Engineer: The target is an acyl carrier protein from an uncultured Campylobacter species, and the binder is an antibody Fv.

Target: MKVKVEDILELIKETGVLVDVNTLKSDKILSDQGIDSLDIANIFLNIQEKYDVVIPIEKTQELNSIDKILDYIN

Starting design: VH: QVQLVQSGAEVKKPGSSVKVSCKASGYSLNELVIHWVRQAPGQGLEWMGVILPLFDGTDYNQRFKGRVTITADESTSTAYMELSSLRSEDTAVYYCAREIFLKPYIDYWGQGTLVTVSS VL: DIVMTQTPLSLSVTPGQPASISCRSSRSFSSFLDLRRLHWYLQKPGQSPQLLIYKVSKRFIGVPDRFSGSGSGTDFTLKISRVEAEDVGVYYCSQSLKLPVTFGQGTKLEIK

Backbone model:
Amino acid sequence: MKVKVEDILELIKETGVLVDVNTLKSDKILSDQGIDSLDIANIFLNIQEKYDVVIPIEKTQELNSIDKILDYIN
Amino acid sequence: QVQLVQSGAEVKKPGSSVKVSCKASGYSLNELVIHWVRQAPGQGLEWMGVILPLFDGTDYNQRFKGRVTITADESTSTAYMELSSLRSEDTAVYYCAREIFLKPYIDYWGQGTLVTVSS
Amino acid sequence: DIVMTQTPLSLSVTPGQPASISCRSSRSFSSFLDLRRLHWYLQKPGQSPQLLIYKVSKRFIGVPDRFSGSGSGTDFTLKISRVEAEDVGVYYCSQSLKLPVTFGQGTKLEIK
């Protein structure tokens, strides 16, 4: 029921980013950790599809860390 | 109605550049992902690159070796694709194609722009 | 790059008969999320490509229900239950799983 940090890390890994997901910190900005803007868009897409949620376009700049994404979807 | 309207056909000499425009209607460019795909005469579809204006994101097919530049002007709702160092093999119809942000499929294509490269 | 391989490359069909087009991927679409990245386009003579099927099996708006898509793993199929004259053109499968986006070679459908 409640989505956890490790669930988002696995989703990011499935998205196919170049960064080793084991190095990602959940409270840090994703783009500061080597995840580019196209990958971030794909992460949002995959979150919508996997968790059946809608991410409004105006929220996409705000939801810039794993922790913030988790706060939105939980 | 959703429309992608491209600039007109062009005839270019080898070594020059071409810049094709793609004007979107019905949506802000920040709501879209714009792909560029070309089709040489009698050939299939070849993806050239993409722009995600909201995040200033671009990516290019490495087969073009840095000859492609894709840009967007939100104020005119227009995307551009520039192909430099033109060769005769670049003779093709160039399409822009639209994906709505966070919907992972191209749903509409522009009418195409014929670029002919001949000496 | 992910290679998409279509068979046949050409087919000629009597009106009212079924048609089937295969698309094989060099990479497996193994997850639910992967399958949302496989699409089909139709390019009618003299026209731009148009979306036909997205996410393996979903028909785009206005696409008749005689078109269906299916598949998983590396093997995907587009079926037309009863071919009509308006179905003439070149069919492309496409993947958006990994950049660059790639297309199959195309399957030219003709009326016999």
């Amino acid at each position: 029921m409640k989505v956890k940090v490790e669930d988002i890390l696995e989703l990011i890994k499935e998205t196919g980013v170049l960064v080793d997901v084991n190095t990602l910190k959940s409270d840090k900005i994703l783009s500061d950790q080597g995840i580019d803007s196209l990958d971030i868009a794909n992460i949002f897409l995959n979150i919508q599809e996997k968790y059946d949620v809608v991410i409004p376009i105006e929220k996409t700049q705000e939801l810039n860390s794993i922790d913030k994404i988790l706060d939105y979807i939980n | 109605q959703v429309q992608l309207v491209q600039s007109g056909a062009e005839v270019k000499k080898p070594g020059s550049s071409v810049k094709v425009s793609c004007k979107a209607s019905g949506y802000s460019l920040n709501e879209l992902v714009i792909h560029w795909v070309r089709q040489a005469p009698g050939q299939g579809l070849e993806w050239m690159g993409v722009i995600l204006p909201l995040f200033d994101g671009t990516d290019y097919n490495q087969r073009f070796k840095g000859r492609v530049t894709i840009t967007a002007d939100e104020s005119t709702s227009t995307a551009y694709m520039e192909l430099s160092s033109l060769r005769s093999e670049d003779t093709a119809v160039y399409y822009c194609a639209r994906e709505i942000f966070l919907k992972p499929y191209i749903d509409y294509w522009g009418q195409g722009t014929l670029v002919t490269v001949s000496s | 790059d992910i290679v998409m391989t279509q068979t046949p490359l050409s087919l000629s069909v009597t009106p009212g008969q079924p048609a089937s087009i295969s698309c094989r991927s060099s990479r497996s679409f193994s997850s639910f999320l992967d399958l949302r990245r496989l699409h089909w386009y139709l390019q009618k003579p003299g026209q731009s490509p148009q979306l036909l099927i997205y996410k393996v099996s979903k028909r785009f708006i206005g696409v008749p229900d005689r078109f269906s898509g299916s598949g998983s793993g590396t093997d995907f199929t587009l079926k037309i239950s009863r071919v009509e004259a308006e179905d003439v053109g070149v069919y492309y499968c496409s993947q958006s799983l990994k950049l660059p986006v790639t297309f199959g070679q195309g399957t030219k459908l003709e009326i016999k």

Where is the site?

Analyst: On a mostly helical face, where hydrophobic Leu38, Phe44, Leu45 and Ile57 lie alongside polar Asn46, Gln48 and Glu49. Binder residues carry VH or VL, numbered sequentially along each chain; the rest are the target's. All structures and binding effects are predictions from modelled interfaces, not measurements.

Engineer: Should I prioritize VH phenylalanine 55 to leucine?

Analyst: Yes, predicted binding rises, making this the current lead. In CDR-H2, phenylalanine lies against Ser37, Ile40, Ala41, Phe44, Thr60 and Gln61. Leucine trades that packing for a backbone hydrogen bond to Ser37, while VL Ser31 gains a bond to Glu14 and VL Phe32 meets Glu49. The smaller side chain may let the Fv settle better.

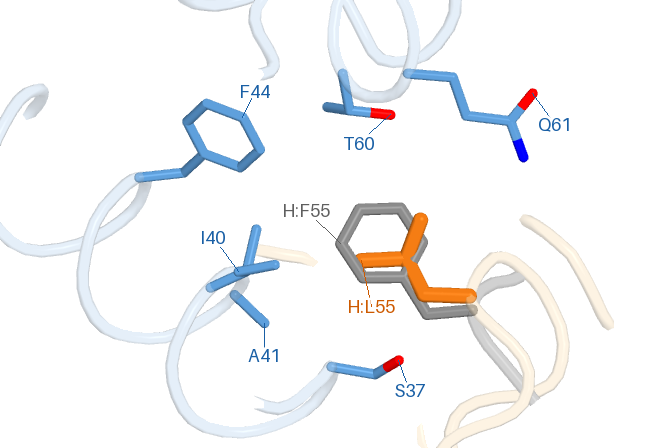
VH phenylalanine 55 to leucine near Ser37, Ala41 and Phe44, with the old side chain gray, the new orange and target residues blue. The close-ups each come from a single predicted structure, whose polar contacts are dashed; the description keeps to bonds found in a majority of the models.

Engineer: What is expected from VH leucine 55 to glycine, VL phenylalanine 32 to leucine and VL leucine 33 to threonine together?

Analyst: Probably much weaker binding. The Ser37 bond and CDR-L1 packing on Asn46 and Glu49 give way to an arrangement too uncertain to interpret. All three side chains shrink, but no single edit can be blamed.

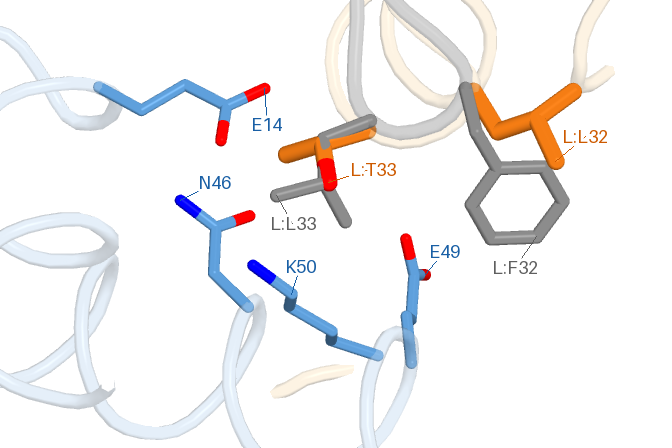
VL phenylalanine 32 to leucine and leucine 33 to threonine, overlaid on the earlier pose near Asn46 and Glu49.

Engineer: Is VL leucine 33 to glutamine good or bad news?

Analyst: Bad news for predicted binding. Leucine rests against Asn46 and Glu49, which glutamine only grazes. The VL Ser31 bond, VL Phe32 packing and VL Lys55 salt bridge to Glu49 also disappear. A hydrophobic side chain seems to steady this loop, even against polar partners.

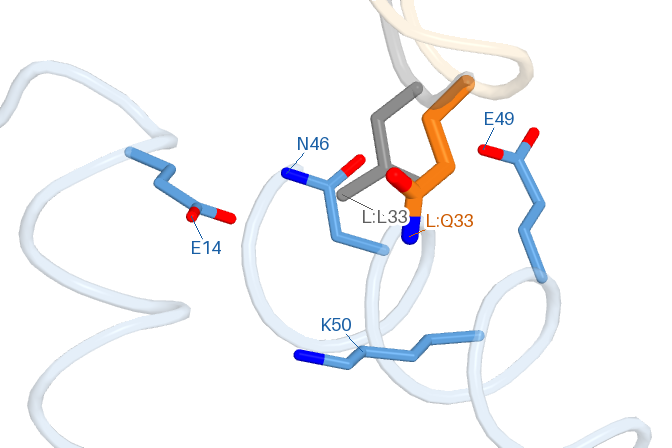
VL leucine 33 to glutamine beside Asn46 and Glu49.

Engineer: How does VL lysine 98 to arginine affect recognition?

Analyst: Predicted recognition improves, and this becomes the current lead. Lysine in CDR-L3 only brushes Thr15 and Gly16, whereas arginine hydrogen-bonds to the Thr15 backbone. Its broad guanidinium group probably reaches the carbonyl more readily.

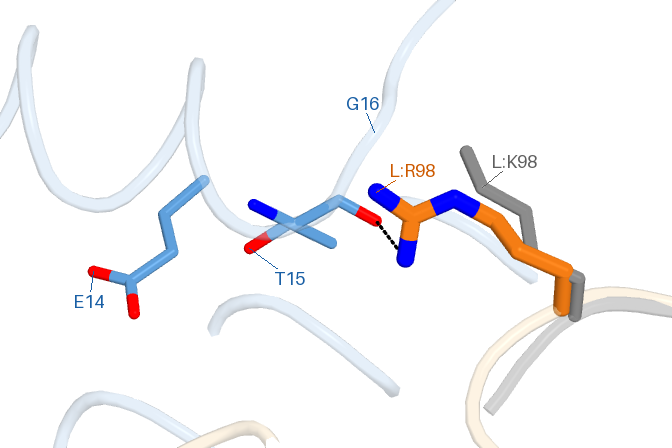
VL lysine 98 to arginine near Glu14, Thr15 and Gly16.

Engineer: Does VH leucine 54 to alanine deserve priority?

Analyst: No, predicted binding falls. Alanine still touches Ile57, and VH Leu55 gains Ala41, but VH Val50 loses Leu38, VH Phe101 loses Ala41 and VL Phe32 loses Glu49. A methyl group may be too small to hold the surrounding fit.

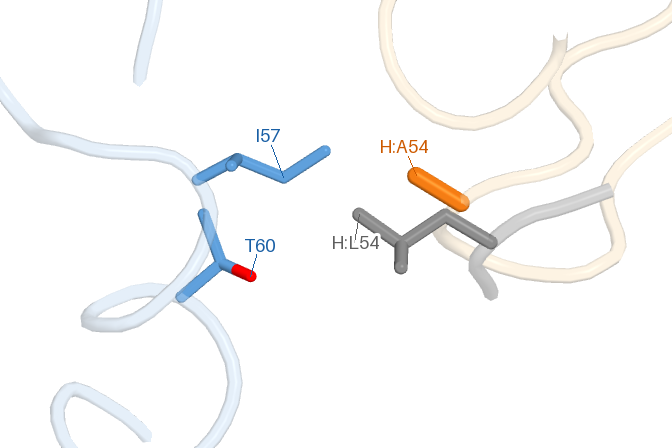
VH leucine 54 to alanine near Ile57 and Thr60.

Engineer: What is the likely outcome of VL valine 101 to tyrosine?

Analyst: Probably unchanged binding. Neither residue makes lasting target contact from this CDR-L3 position, so the current lead stays.

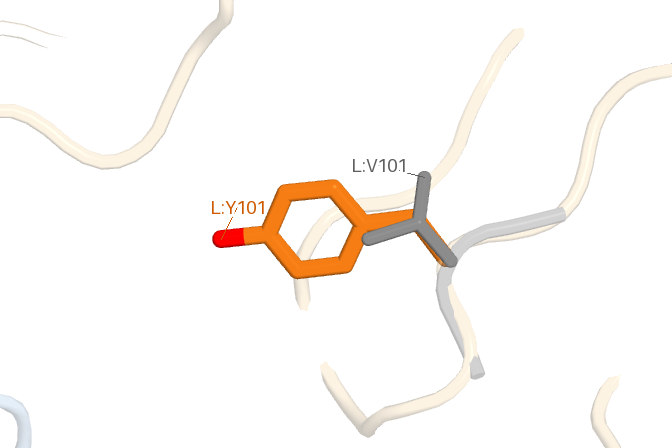
VL valine 101 to tyrosine, with no target residue close enough to draw.

Engineer: Is VH lysine 103 to valine good news or bad?

Analyst: Neither, by prediction, so it is not adopted. Both residues merely skim Leu45 from CDR-H3, and the charge seems to matter little.

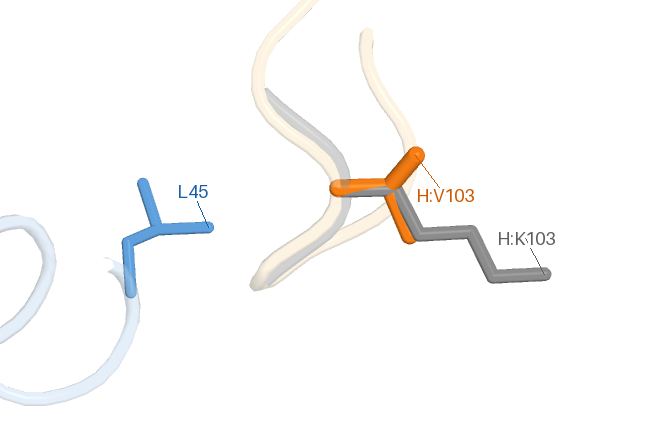
VH lysine 103 to valine beside Leu45.

Engineer: How does recognition respond to combining VH glutamate 99 to glutamine, VH lysine 103 to valine and VL arginine 36 to serine?

Analyst: Predicted recognition improves, and all three enter the current lead. Both VH positions still only graze Leu45. In CDR-L1, serine keeps arginine's contact with Glu49 without the salt bridge. VL Ser31 loses its Glu14 bond, while VL Asp34 is no longer close to that like charge. Reduced repulsion might help, but the contacts don't settle the cause, and only the valine edit appears alone, without effect.

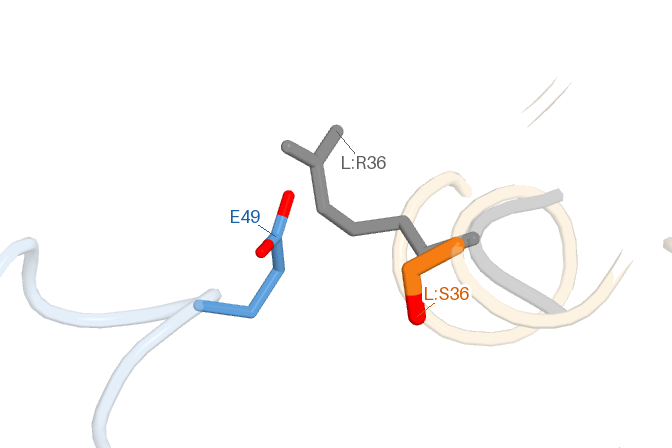
VL arginine 36 to serine beside Glu49.

Engineer: Should I prioritize VH leucine 52 to phenylalanine, VH leucine 102 to isoleucine and VL phenylalanine 32 to arginine together?

Analyst: No, predicted binding falls sharply. VH Phe52 meets Ala41 instead of Leu38. VH Ile102 keeps the backbone bond to Gln48 but loses leucine's packing on Ala41, Phe44, Leu45 and Ile55. VL Arg32 gives up Lys50, adding salt bridges to Glu49 and Asp52 and a bond to the Glu49 backbone. Lost hydrophobic packing plausibly outweighs these gains, though the edits cannot be separated.

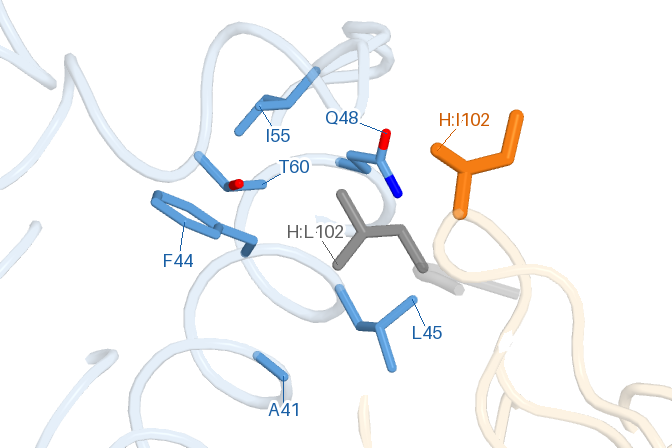
VH leucine 102 to isoleucine among Ala41, Phe44, Leu45, Gln48 and Ile55.

Engineer: What should I expect from VH glycine 57 to valine?

Analyst: Probably diminished binding. Glycine sits lightly by Ser37 and Leu38. Valine packs against Leu38, but VH Val50 loses that contact, VH Leu55 loses its Ser37 bond, and VL Arg98 loses a bond to the Glu14 backbone. The added bulk may displace CDR-H2.

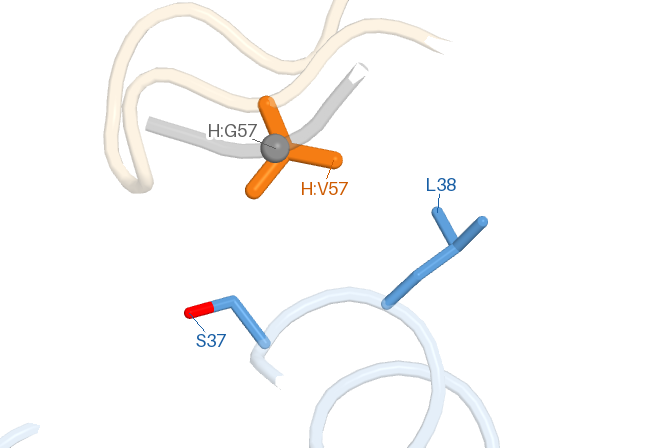
VH glycine 57 to valine near Ser37 and Leu38.

Engineer: On the current lead, is VL valine 101 to tyrosine good or bad news?

Analyst: Again neither, by prediction. Tyrosine just reaches Asn42, where valine has no stable contact. The VL Ser31 bond to Glu14 returns, but so does the nearby charge of VL Asp34.

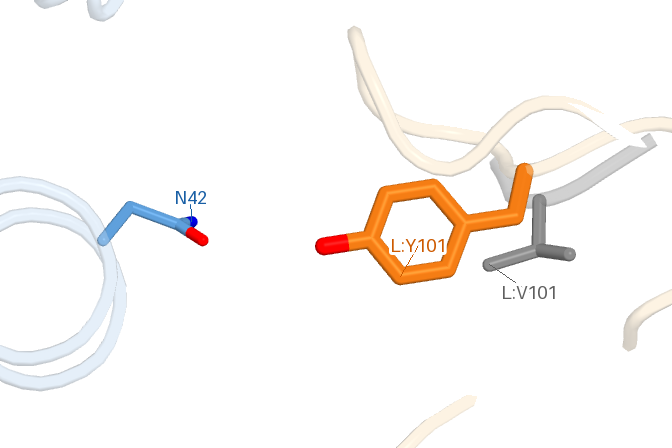
VL valine 101 to tyrosine near Asn42.

Engineer: What does VL serine 36 to isoleucine do to recognition?

Analyst: Predicted recognition suffers. Serine touches Glu49, whereas isoleucine finds no consistent partner, although VL Leu35 gains Asn46. Branching close to the backbone may shift the loop.

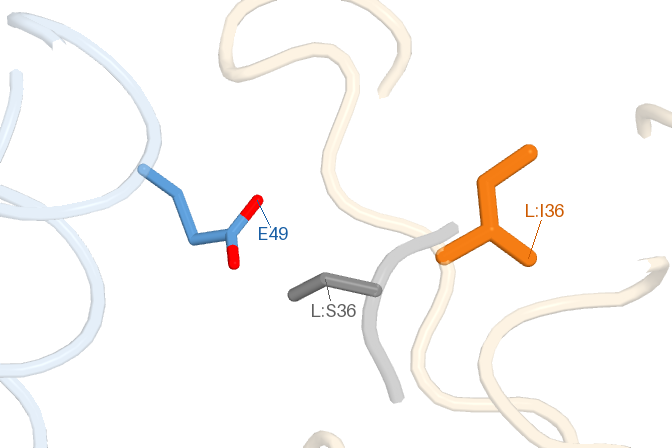
VL serine 36 to isoleucine near Glu49.

Engineer: Is VL lysine 55 to glutamine a priority?

Analyst: Not particularly; predicted binding is unchanged. The CDR-L2 salt bridge to Glu49 becomes a hydrogen bond, and VL Ser31 regains Glu14. A neutral donor appears sufficient here.

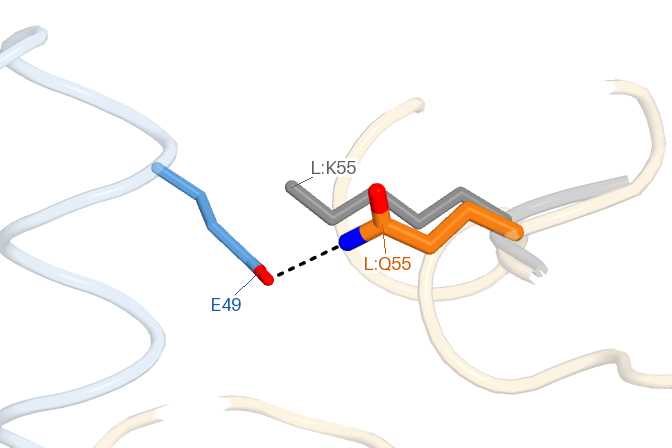
VL lysine 55 to glutamine beside Glu49.

Engineer: What is expected from VH leucine 54 to valine, VH threonine 58 to aspartate and VL serine 36 to leucine together?

Analyst: Probably unchanged binding. VH Val54 keeps Ile57 and adds a backbone bond to Gln61, VH position 58 still only brushes Leu38, and VL Leu36 keeps Glu49. Meanwhile VH Leu102 loses Leu45 and VL Arg98 loses its Glu14 bond, so gains and losses may cancel.

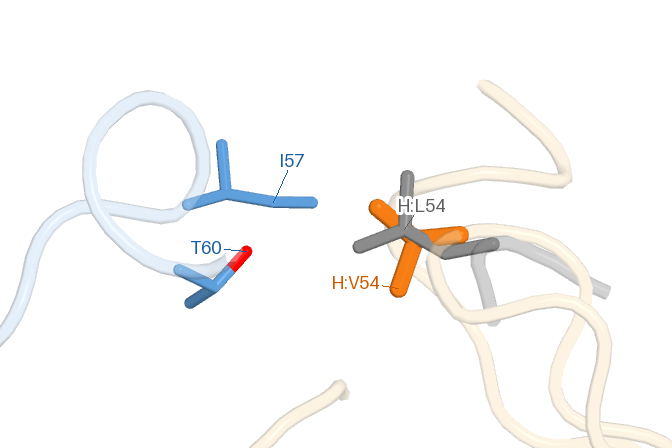
VH leucine 54 to valine near Ile57 and Thr60.

Engineer: Is VH leucine 54 to methionine good or bad news?

Analyst: Neither, in the predictions. Methionine retains Ile57 and adds a backbone bond to Gln61, and VH Leu102 also reaches Ile57. The VL Ser31 bond and VL Asp34 charge return beside Glu14. This position seems to accept various hydrophobic side chains larger than alanine.

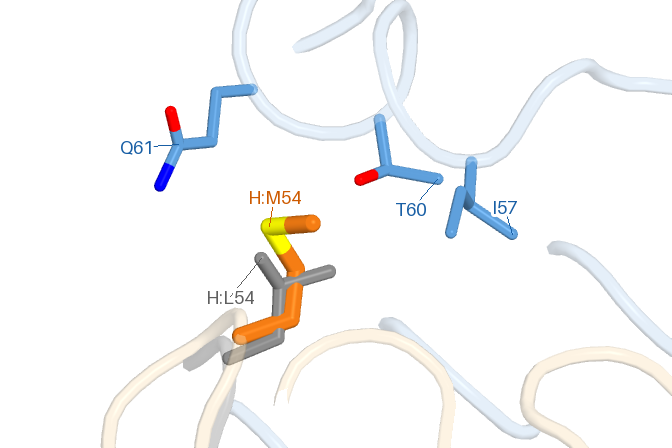
VH leucine 54 to methionine near Ile57, Thr60 and Gln61.

Engineer: How does VL leucine 33 to isoleucine affect recognition?

Analyst: Predicted recognition is essentially the same. Isoleucine keeps Asn46 but loses Glu49 and Lys50. Given glutamine's result, hydrophobic character may matter more than exact shape.

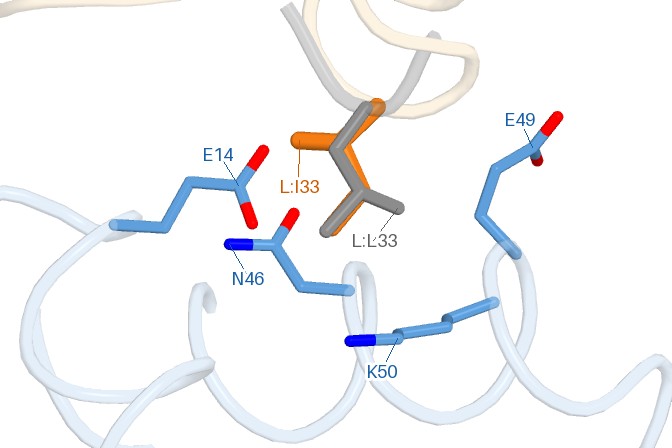
VL leucine 33 to isoleucine near Asn46, Glu49 and Lys50.

Engineer: Which design is best overall?

Analyst: The current lead, with a confidently modelled interface and far better predicted binding than the start. It carries VH phenylalanine 55 to leucine, glutamate 99 to glutamine and lysine 103 to valine, plus VL arginine 36 to serine and lysine 98 to arginine.

Final design: VH: QVQLVQSGAEVKKPGSSVKVSCKASGYSLNELVIHWVRQAPGQGLEWMGVILPLLDGTDYNQRFKGRVTITADESTSTAYMELSSLRSEDTAVYYCARQIFLVPYIDYWGQGTLVTVSS VL: DIVMTQTPLSLSVTPGQPASISCRSSRSFSSFLDLSRLHWYLQKPGQSPQLLIYKVSKRFIGVPDRFSGSGSGTDFTLKISRVEAEDVGVYYCSQSLRLPVTFGQGTKLEIK

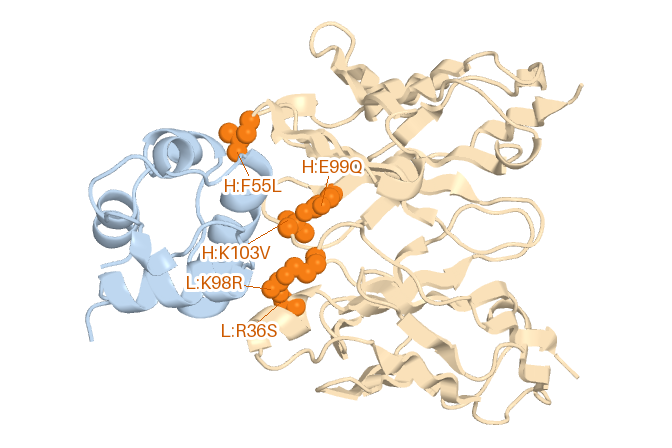
The final complex, with the target pale blue, the binder pale orange and side chains differing from the start as orange spheres.

Engineer: What does this target want from a binder?

Analyst: The predictions favor a hydrophobic centre with polar bonds around it. VH Leu102 covers Ala41, Phe44, Leu45 and Ile55, with VH Pro104 also on Leu45. VH Val50 and VH Leu52 meet Leu38, while VH Phe101 and a medium-sized hydrophobe at VH 54 meet Ile57. Leucine is preferred to phenylalanine at VH 55, and glycine to valine at VH 57.

Around Asn46 and Glu49, they favor keeping VL Phe32, leucine or isoleucine at VL 33, and hydrogen-bond donors at VL 37 and VL 55. VL Arg98 suits the backbone of Glu14 and Thr15.

They disfavor alanine at VH 54, glutamine at VL 33, isoleucine at VL 36, shrinking several contact residues at once, and trading central packing for extra salt bridges.